Scientist: The target is bacterial phosphoribosylglycinamide formyltransferase.

Target sequence: MFKAAVLVSGGGTNLQSLIDYHKSHADCPYKICVVISSTKNAYALERARTAGIDCVVKSPFSVMGKEAAQKASREEKNAAVSDAVLEECKLRGIDGIVLAGYLSVLQGKIIQEYKNKIINLHPALLPKFGGVGMWGHNVHEAVLAAKEKESGCTVHLVDGGCDTGKILVQKKVPVMPGDTPDSLYERIAPNEHKAIVEGLLMLCSGKF

Starting minibinder: SEEYRDPAFQRKVAREALERGYEPVFRQRAGDGRLRPMTEADQLEALRTDDEFFVEVMLAYENYISR

The predicted pose of the binder on its target:
């Protein structure tokens, strides 16, 4: 049984897709052993609780304490959170990590210890529309502004870069006349849900 | 910075960094001890009054805007 950790910061719709696949497939090769949130209030934590999955918060306050976290630089906060996530994963014998709307930056030892075992989903057809500033609706705004005829989502390995790892799954949708960032996302989202499941199944198989 | 305290900016960051407009992104403990989804108004209030929530949300923004 492949032991997965799912890392979240917000709503957790891709987490829900992984939960639903496991529930509906008796031969599912993975188990979600823990949901780790970078924020204490993430709705994804409620999704984990409802599904009977262990969940923990690894935020700057939870890992450093209030005073240290308020004084720490961005890099110090990211490093402290990454180390705490690694410790949690090792404690639980985690085989692979899924970033599912995770907005903290993994860095340091976790990248090497989980080399080729961390996947992320990005809501664009990488390598286009990735990198600095390409998050949330900014991605869809950029696609529409560029007058692209297609968009979609990409599941890729995490290698310490910003959206630069090996692509595992890519799913395309058309951009339609009159699309807004919201309508484009609505067309992409069902494919995200499928792609993240496919990406985790590929991680389980080791064939990539 | 001064812009991090502007309510309109905080609304944008919470929505765009951590939320699509279709689903609740965050939850909070209600007076009866149960967890419930946060509305947009709840999120804005938390950004003003909850230092932990503020640090978490602004770290997410910094990671993706200023990297």
């Amino acid at each position: 049984m492949f032991k997965a950790a799912v890392l979240v910061s917000g709503g957790g719709t891709n987490l829900q897709s992984l939960i639903d696949y496991h529930k509906s497939h008796a031969d599912c090769p993975y188990k979600i052993c823990v949901v780790i949130s970078s924020t204490k209030n993430a709705y994804a934590l409620e999704r984990a609780r409802t599904a009977g999955i262990d969940c923990v918060v690894k935020s700057p306050f939870s890992v450093m304490g209030k005073e240290a976290a308020q004084k720490a630089s961005r890099e110090e906060k990211n490093a402290a959170v990454s180390d705490a996530v690694l410790e949690e994963c090792k404690l639980r014998g985690i085989d692979g990590i899924v970033l599912a709307g995770y907005l903290s930056v993994l860095q340091g030892k976790i990248i090497q210890e989980y080399k080729n075992k961390i996947i992320n989903l990005h809501p664009a057809l990488l390598p286009k529309f990735g990198g600095v500033g390409m998050w949330g609706h900014n991605v869809h705004e950029a696609v529409l502004a560029a007058k692209e005829k297609e968009s979609g989502c990409t599941v890729h390995l995490v290698d310490g870069g910003c959206d630069t790892g090996k692509i595992l799954v890519q799913k395309k949708v058309p951009v339609m006349p009159g699309d807004t960032p919201d309508s484009l996302y609505e067309r992409i989202a069902p494919n995200e849900h499928k792609a993240i499941v496919e990406g985790l199944l590929m991680l389980c198989s080791g064939k990539f | 910075s001064e812009e991090y305290r502007d309510p309109a900016f905080q609304r944008k960051v919470a929505r765009e960094a951590l939320e699509r407009g279709y689903e609740p992104v965050f939850r909070q403990r209600a007076g009866d001890g149960r967890l419930r989804p946060m509305t947009e108004a709840d999120q804005l209030e938390a950004l003003r009054t909850d230092d932990e929530f503020f640090v978490e949300v602004m770290l997410a923004y910094e990671n993706y805007i200023s990297r």

Colleague: Every structure and outcome here is a computed prediction, with no laboratory measurement behind it.

Scientist: In the first trial, is the interaction likely to be reinforced by Leu59→Gln? This leucine, in the binder's third helix, rests against target Pro60, Arg74 and Lys77.

Colleague: No, it is likely undermined. Glutamine hydrogen-bonds to target Asn78 and the Arg74 backbone but leaves Pro60. The polar bonds apparently don't repay the lost nonpolar packing.

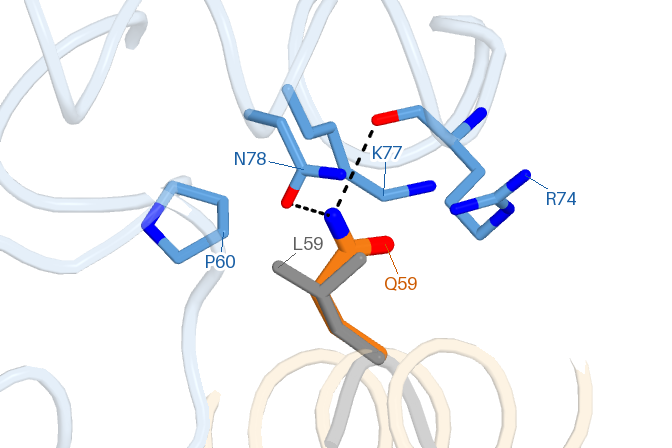
Leu59→Gln, with the old side chain gray, the new one orange, and target Pro60, Arg74, Lys77 and Asn78 blue. Each close-up shows one of several predicted models, with close polar atoms joined by dashes; a bond that most other predictions lack is treated as absent in the text.

Scientist: Back on the starting design, what is expected from Leu59→Glu with Glu62→Tyr? Glu62, one helical turn along, lies against target Arg74.

Colleague: Binding is likely impaired. Tyr62 keeps that contact, while Glu59 forms a salt bridge with target Lys77 but leaves Pro60 and Arg74. This again suggests a preference for leucine, though tyrosine may contribute.

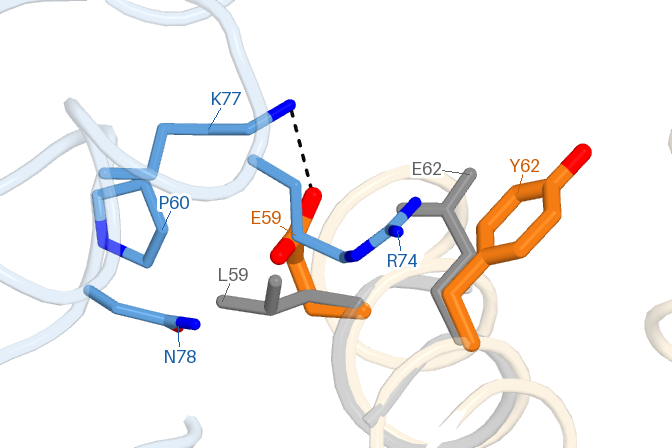
Leu59→Glu and Glu62→Tyr beside target Pro60, Arg74, Lys77 and Asn78.

Scientist: How does Glu52→Asn change binding? Early in the same helix, Glu52 pairs with target Lys40, hydrogen-bonds to Ser59 and touches Phe61.

Colleague: It erodes predicted binding. Asparagine retains only the Phe61 contact, probably because it lacks the reach and negative charge that suit the other partners.

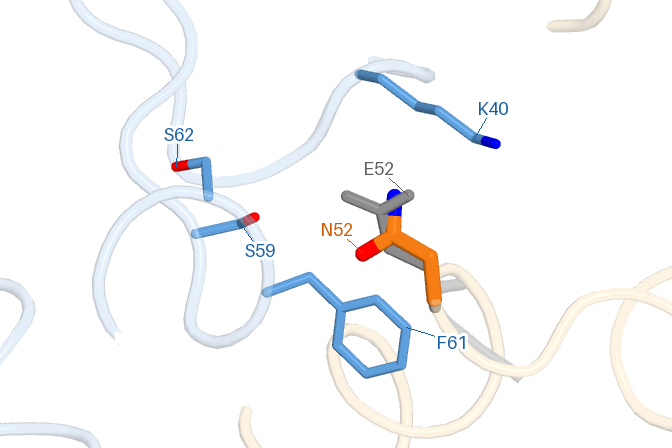
Glu52→Asn with target Lys40, Ser59 and Phe61.

Scientist: Is the target held more firmly with Leu18→Arg and Glu56→Thr? Leu18, in the first helix, touches target Leu103. Glu56, in the third, meets target Thr39, Ser59 and the Lys40 backbone.

Colleague: No, less firmly, as modelled. Arg18 finds no stable partner, Thr56 keeps only Thr39, and the binder shifts position. Either mutation could be responsible.

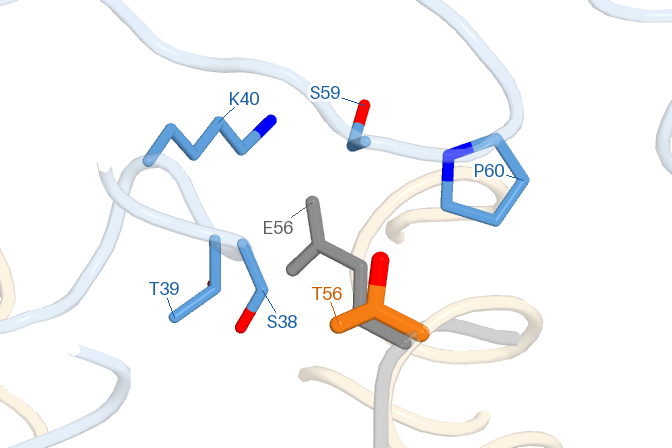
Glu56→Thr with target Thr39, Lys40 and Ser59.

Scientist: What do Gly21→Met, Leu35→Trp and Tyr64→Leu do to binding strength? Loop residue Gly21 has no lasting contact, and Leu35, in the second strand, grazes target Glu46. Tyr64, in the third helix, contacts target Tyr102, Leu103, Gly133 and Trp135.

Colleague: Predicted strength increases, making this the best design so far. Met21 reaches target Leu103, Leu64 keeps Gly133 and Trp135, and Trp35 only skims the surface. Binder Arg20 also gains bonds to target His137, Asn138 and Glu141. Those bonds and methionine's nonpolar contact may help, but no mutation can be credited alone.

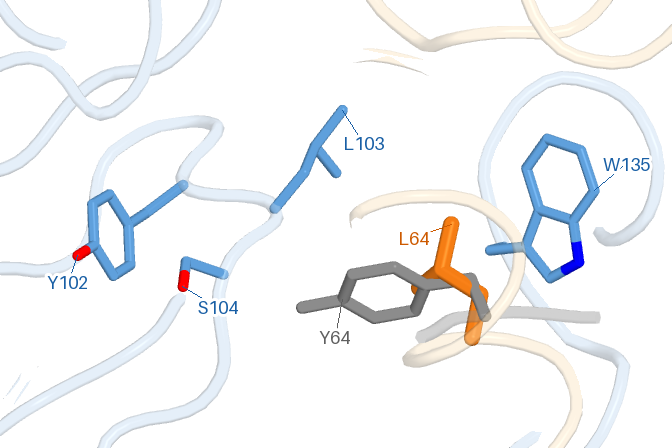
Tyr64→Leu with target Tyr102, Leu103 and Trp135.

Scientist: With those three carried forward, are Val25→Gln and Leu64→Asp likely to reinforce the interaction? Loop residue Val25 touches target Gly11 and pairs backbones with Tyr43, while Leu64 sits against target Trp135.

Colleague: No, they likely undermine it. Gln25 bonds to the backbone of target Ser9 instead, Asp64 hardly reaches Trp135, and binder Arg20 loses its new bonds. A short, charged side chain plausibly suits that aromatic surface poorly.

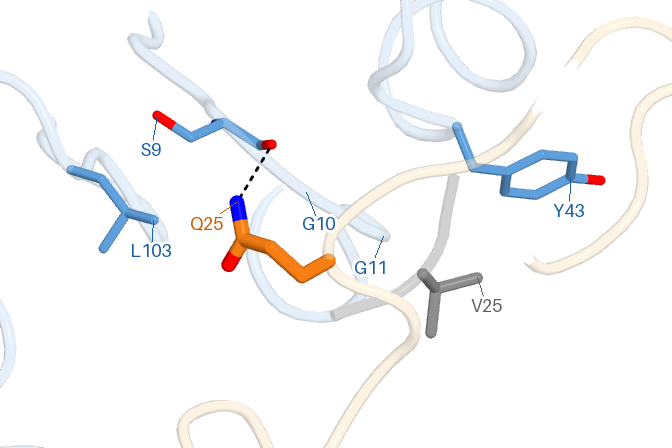
Val25→Gln with target Ser9, Gly11 and Tyr43.

Scientist: How should Asp51→Phe, Ser66→Trp and Arg67→Leu compare with the best design so far? Asp51, early in the third helix, touches target Phe61 and forms a salt bridge with Lys66. At the binder's tail, Ser66 meets target Arg74, and Arg67 meets target Val105 and Cys162.

Colleague: Binding is likely much impaired. Trp66 and Leu67 keep those neighbours, while Phe51 touches target Phe61 and Gln70 without the salt bridge. That lost charge pair is a suspect, though this trial doesn't isolate it.

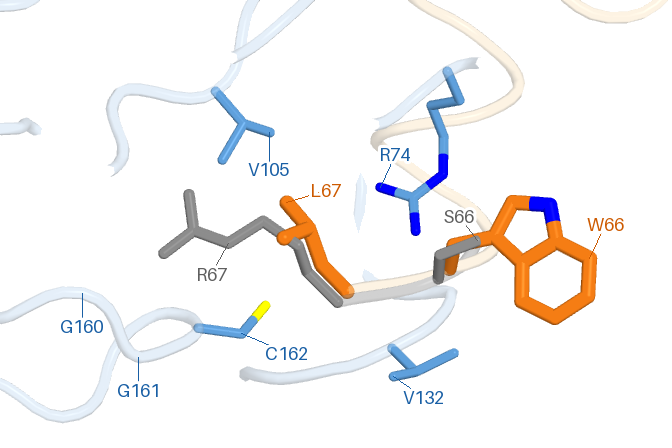
Ser66→Trp and Arg67→Leu with target Arg74, Val105 and Cys162.

Scientist: How does binding change with Arg20→Leu and Glu52→Met? Arg20, in the first helix, touches target Trp135 and bonds to His137, Asn138 and Glu141. Glu52 still bonds to target Lys40 and Ser59.

Colleague: It is predicted to erode sharply. Leu20 only brushes the target, and Met52 lies against target Lys40 and Phe61 with no polar bonds. Nonpolar replacements seem unable to make up for salt bridges and hydrogen bonds lost at separate patches.

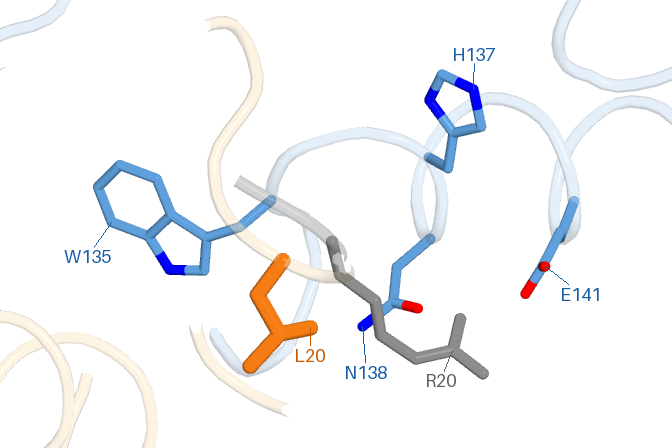
Arg20→Leu with target Trp135, His137, Asn138 and Glu141.

Scientist: Do Arg27→Trp and Glu56→Asp leave the target more firmly bound? Arg27, in the first strand, pairs backbones with target Asn41 and forms a salt bridge with Glu46, but sits near the target's positive Arg49. Glu56 still meets target Thr39, Lys40 and Ser59.

Colleague: Yes, more firmly in the prediction, so both are kept. Trp27 preserves the backbone pairing and settles against target Gly11 and Tyr43, while Asp56 hydrogen-bonds to target Thr39. Aromatic packing, the new hydrogen bond or both could explain the gain.

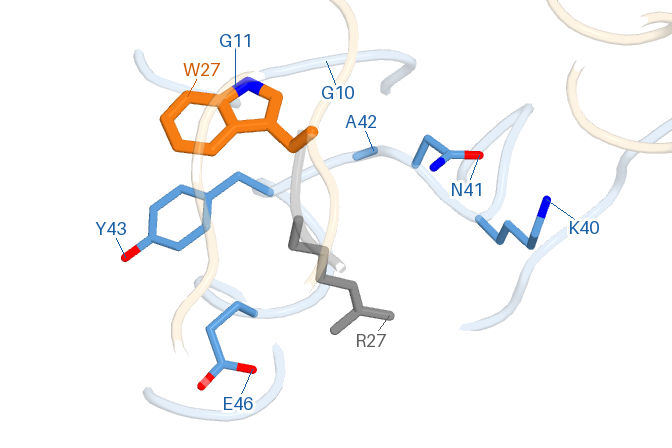
Arg27→Trp with target Gly11, Asn41, Tyr43 and Glu46.

Scientist: What is the impact of changing that tryptophan, Trp27→Leu, together with Phe53→Glu? Phe53, in the third helix, leans on target Asn41.

Colleague: Computed binding strength falls steeply. Leu27 keeps the backbone pairing but loses target Gly11. Glu53 leaves Asn41 for target Phe61 and a salt bridge with Lys40, and the binder moves. Removing both aromatic side chains may unseat it despite the added charge pair.

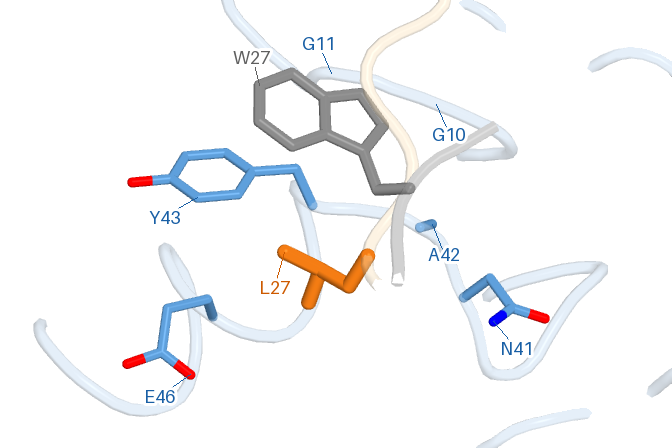
Trp27→Leu with target Gly11, Asn41, Ala42 and Tyr43.

Scientist: Are Tyr22→Gly and Asp56→Tyr likely to reinforce the interaction? Loop residue Tyr22 lies against target Gly136 and Tyr185, and Asp56 bonds to target Thr39.

Colleague: No, they likely leave it about as it is, and neither is kept. Gly22 makes only glancing contact, while Tyr56 hydrogen-bonds to target Ser9 and Ser38 and still touches Thr39. A loss and a gain may cancel, or both changes may matter little.

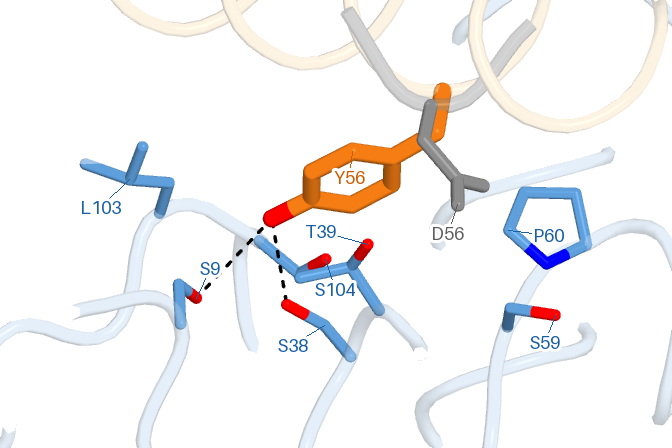
Asp56→Tyr with target Ser9, Ser38 and Thr39.

Scientist: What is expected from Val25→Phe, Phe53→Asn and Ile65→Pro? Val25 now skims the target around Gly10 and Leu103, Phe53 rests on target Asn41, and Ile65, late in the third helix, grazes target Val132.

Colleague: Binding is likely far poorer than in the best design so far. The binder cannot be placed reliably, so contacts offer no explanation. Proline might disturb the helix, but that is conjecture.

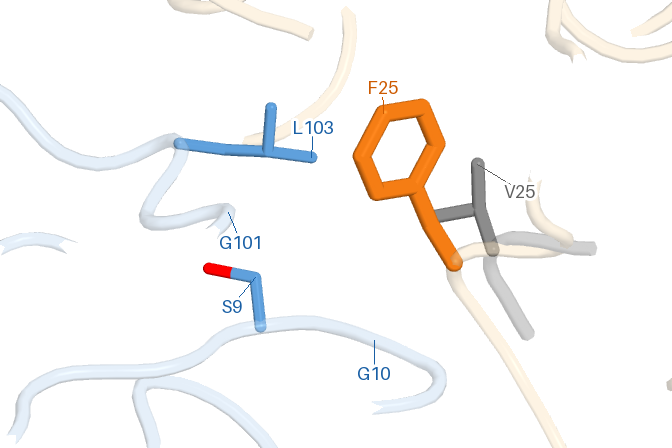
Val25→Phe with target Ser9, Gly10, Gly101 and Leu103.

Scientist: How does Tyr22→Asn alone change binding? Besides touching target Gly136 and Tyr185, the tyrosine bonds to Tyr185 through its own backbone.

Colleague: It boosts predicted binding and is carried forward. Asn22 keeps both neighbours and hydrogen-bonds to target His140, while binder Glu23 gains a bond to target Tyr185. A compact amide seems to suit this spot, adding a polar partner without giving up packing.

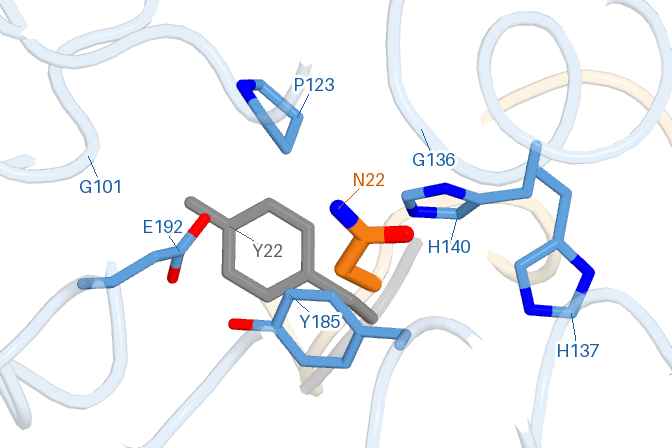
Tyr22→Asn with target Gly136, His140 and Tyr185.

Scientist: Does Asp51→Phe by itself make the binder hold more firmly? The aspartate still touches target Phe61 and pairs with Lys66.

Colleague: No, it is predicted to hold far less firmly. Phe51 lies against target Phe61, Lys66 and Gln70, but the salt bridge is gone, as is binder Glu52's bond to target Ser59. Charge appears to matter more than bulk here, which could also explain the earlier trial containing this mutation.

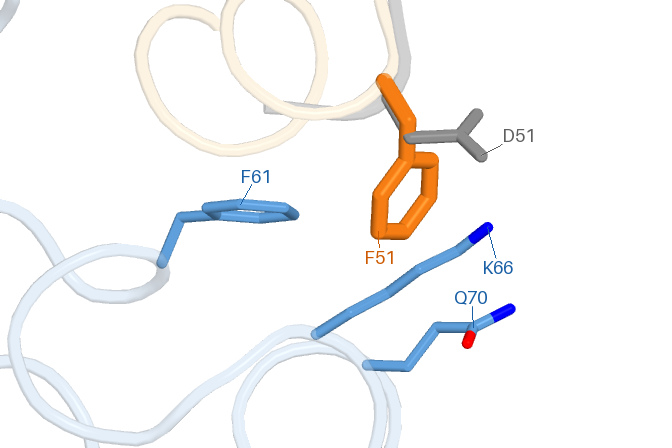
Asp51→Phe with target Phe61, Lys66 and Gln70.

Scientist: What impact do Glu16→Leu, Val25→Glu and Asn63→Val have? Glu16, in the first helix, brushes target Trp135, and Val25 now touches target Leu103. Asn63, in the third helix, meets target Val105 and hydrogen-bonds to Arg74, Asn78 and the Leu103 backbone.

Colleague: Expected binding strength drops greatly. Leu16 has no regular partner, Glu25 puts a charge against nonpolar Leu103, and Val63 keeps only Val105. Valine's side chain cannot hydrogen-bond, a plausible cause, though the other mutations may share the cost.

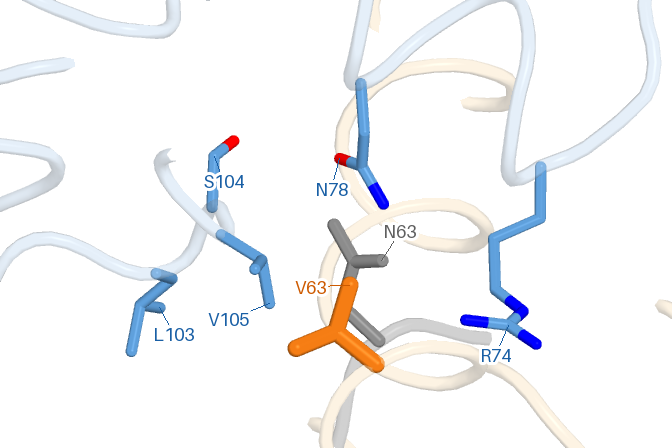
Asn63→Val with target Arg74, Asn78, Leu103 and Val105.

Scientist: Is the interaction likely reinforced by Trp27→Tyr, Val55→Phe and Asp56→Asn? Trp27 meets target Gly11, Asn41 and Tyr43. In the third helix, Val55 nestles against target Pro60, Phe61 and Lys77, and Asp56 bonds to target Thr39.

Colleague: No, it is likely undermined. Tyr27 preserves the tryptophan's contacts, but Phe55 trades Pro60 and Lys77 for target Ala69 and Gln70, and Asn56 loses the Thr39 bond. The helix mutations therefore look the likelier causes.

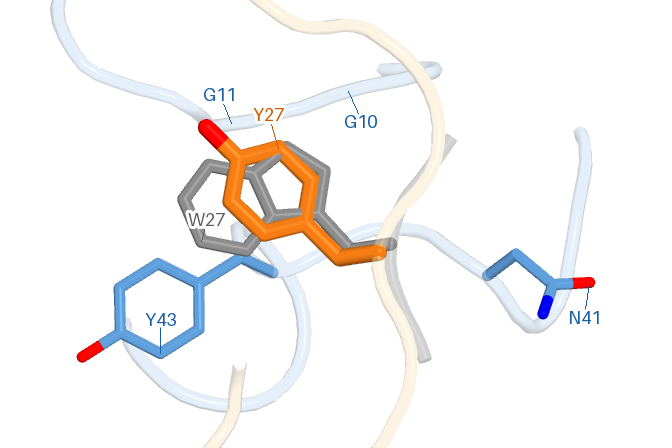
Trp27→Tyr with target Gly10, Gly11, Asn41 and Tyr43.

Scientist: What is the expected outcome of Arg20→Asn with Ser66→Pro? Arg20 bonds to target His137, Asn138 and Glu141, while Ser66, ending the third helix, lightly touches target Arg74 and Val132.

Colleague: Binding is likely impaired. Asn20 keeps the hydrogen bonds but not the Glu141 salt bridge. Pro66 presses on Val132, and binder Arg67 loses its backbone bond to target Gly133. Either the missing charge or proline's constraint on the backbone could account for it.

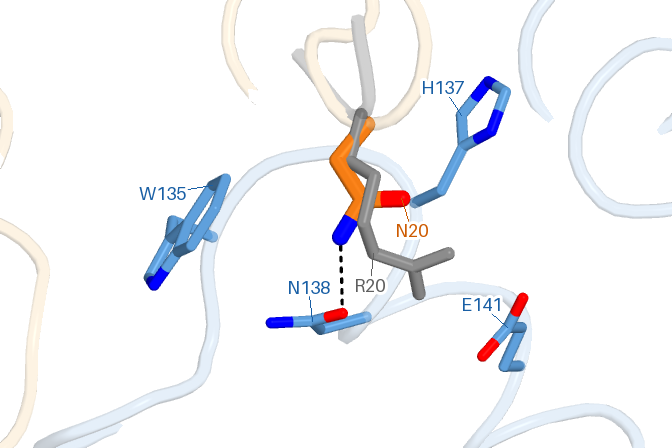
Arg20→Asn with target Trp135, His137, Asn138 and Glu141.

Scientist: Which design ranks best overall?

Colleague: The one carrying Gly21→Met, Tyr22→Asn, Arg27→Trp, Leu35→Trp, Glu56→Asp and Tyr64→Leu. Its predicted binding is far better than the starting design's, and its interface is modelled with confidence.

Its sequence: SEEYRDPAFQRKVAREALERMNEPVFWQRAGDGRWRPMTEADQLEALRTDDEFFVDVMLAYENLISR

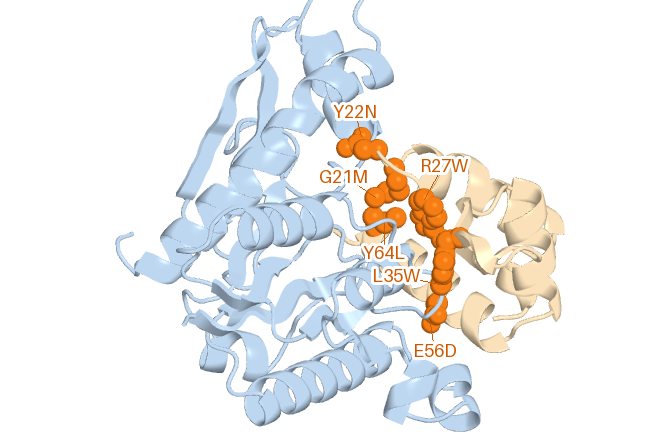
The whole final complex, with the target pale blue, the binder pale orange and side chains that differ from the start as orange spheres.

Scientist: So what does this target want from a binder?

Colleague: Along the binder's third helix, the predictions favor acidic side chains at 51 and 52, facing target Lys66 and Lys40, and nonpolar leucine at 59 against target Pro60. In the loop, they favor asparagine over tyrosine at 22, near target His140. Single mutations support each of these.

Combined mutations give less certain support to binder Arg20 opposite target Glu141, aromatic side chains at 27 and 53 around target Asn41, and nonpolar ones at 21 and 64 beside target Trp135. They also point to compact valine at 55 and side chains that can hydrogen-bond to the target from 56 and 63. Binder Trp35 ends up covering target Asn41 to Tyr43, though its own contribution is never isolated.

The predictions argue against trading salt bridges or hydrogen bonds for hydrophobic bulk, putting polar groups at binder position 59 and, more tentatively, placing proline late in the third helix.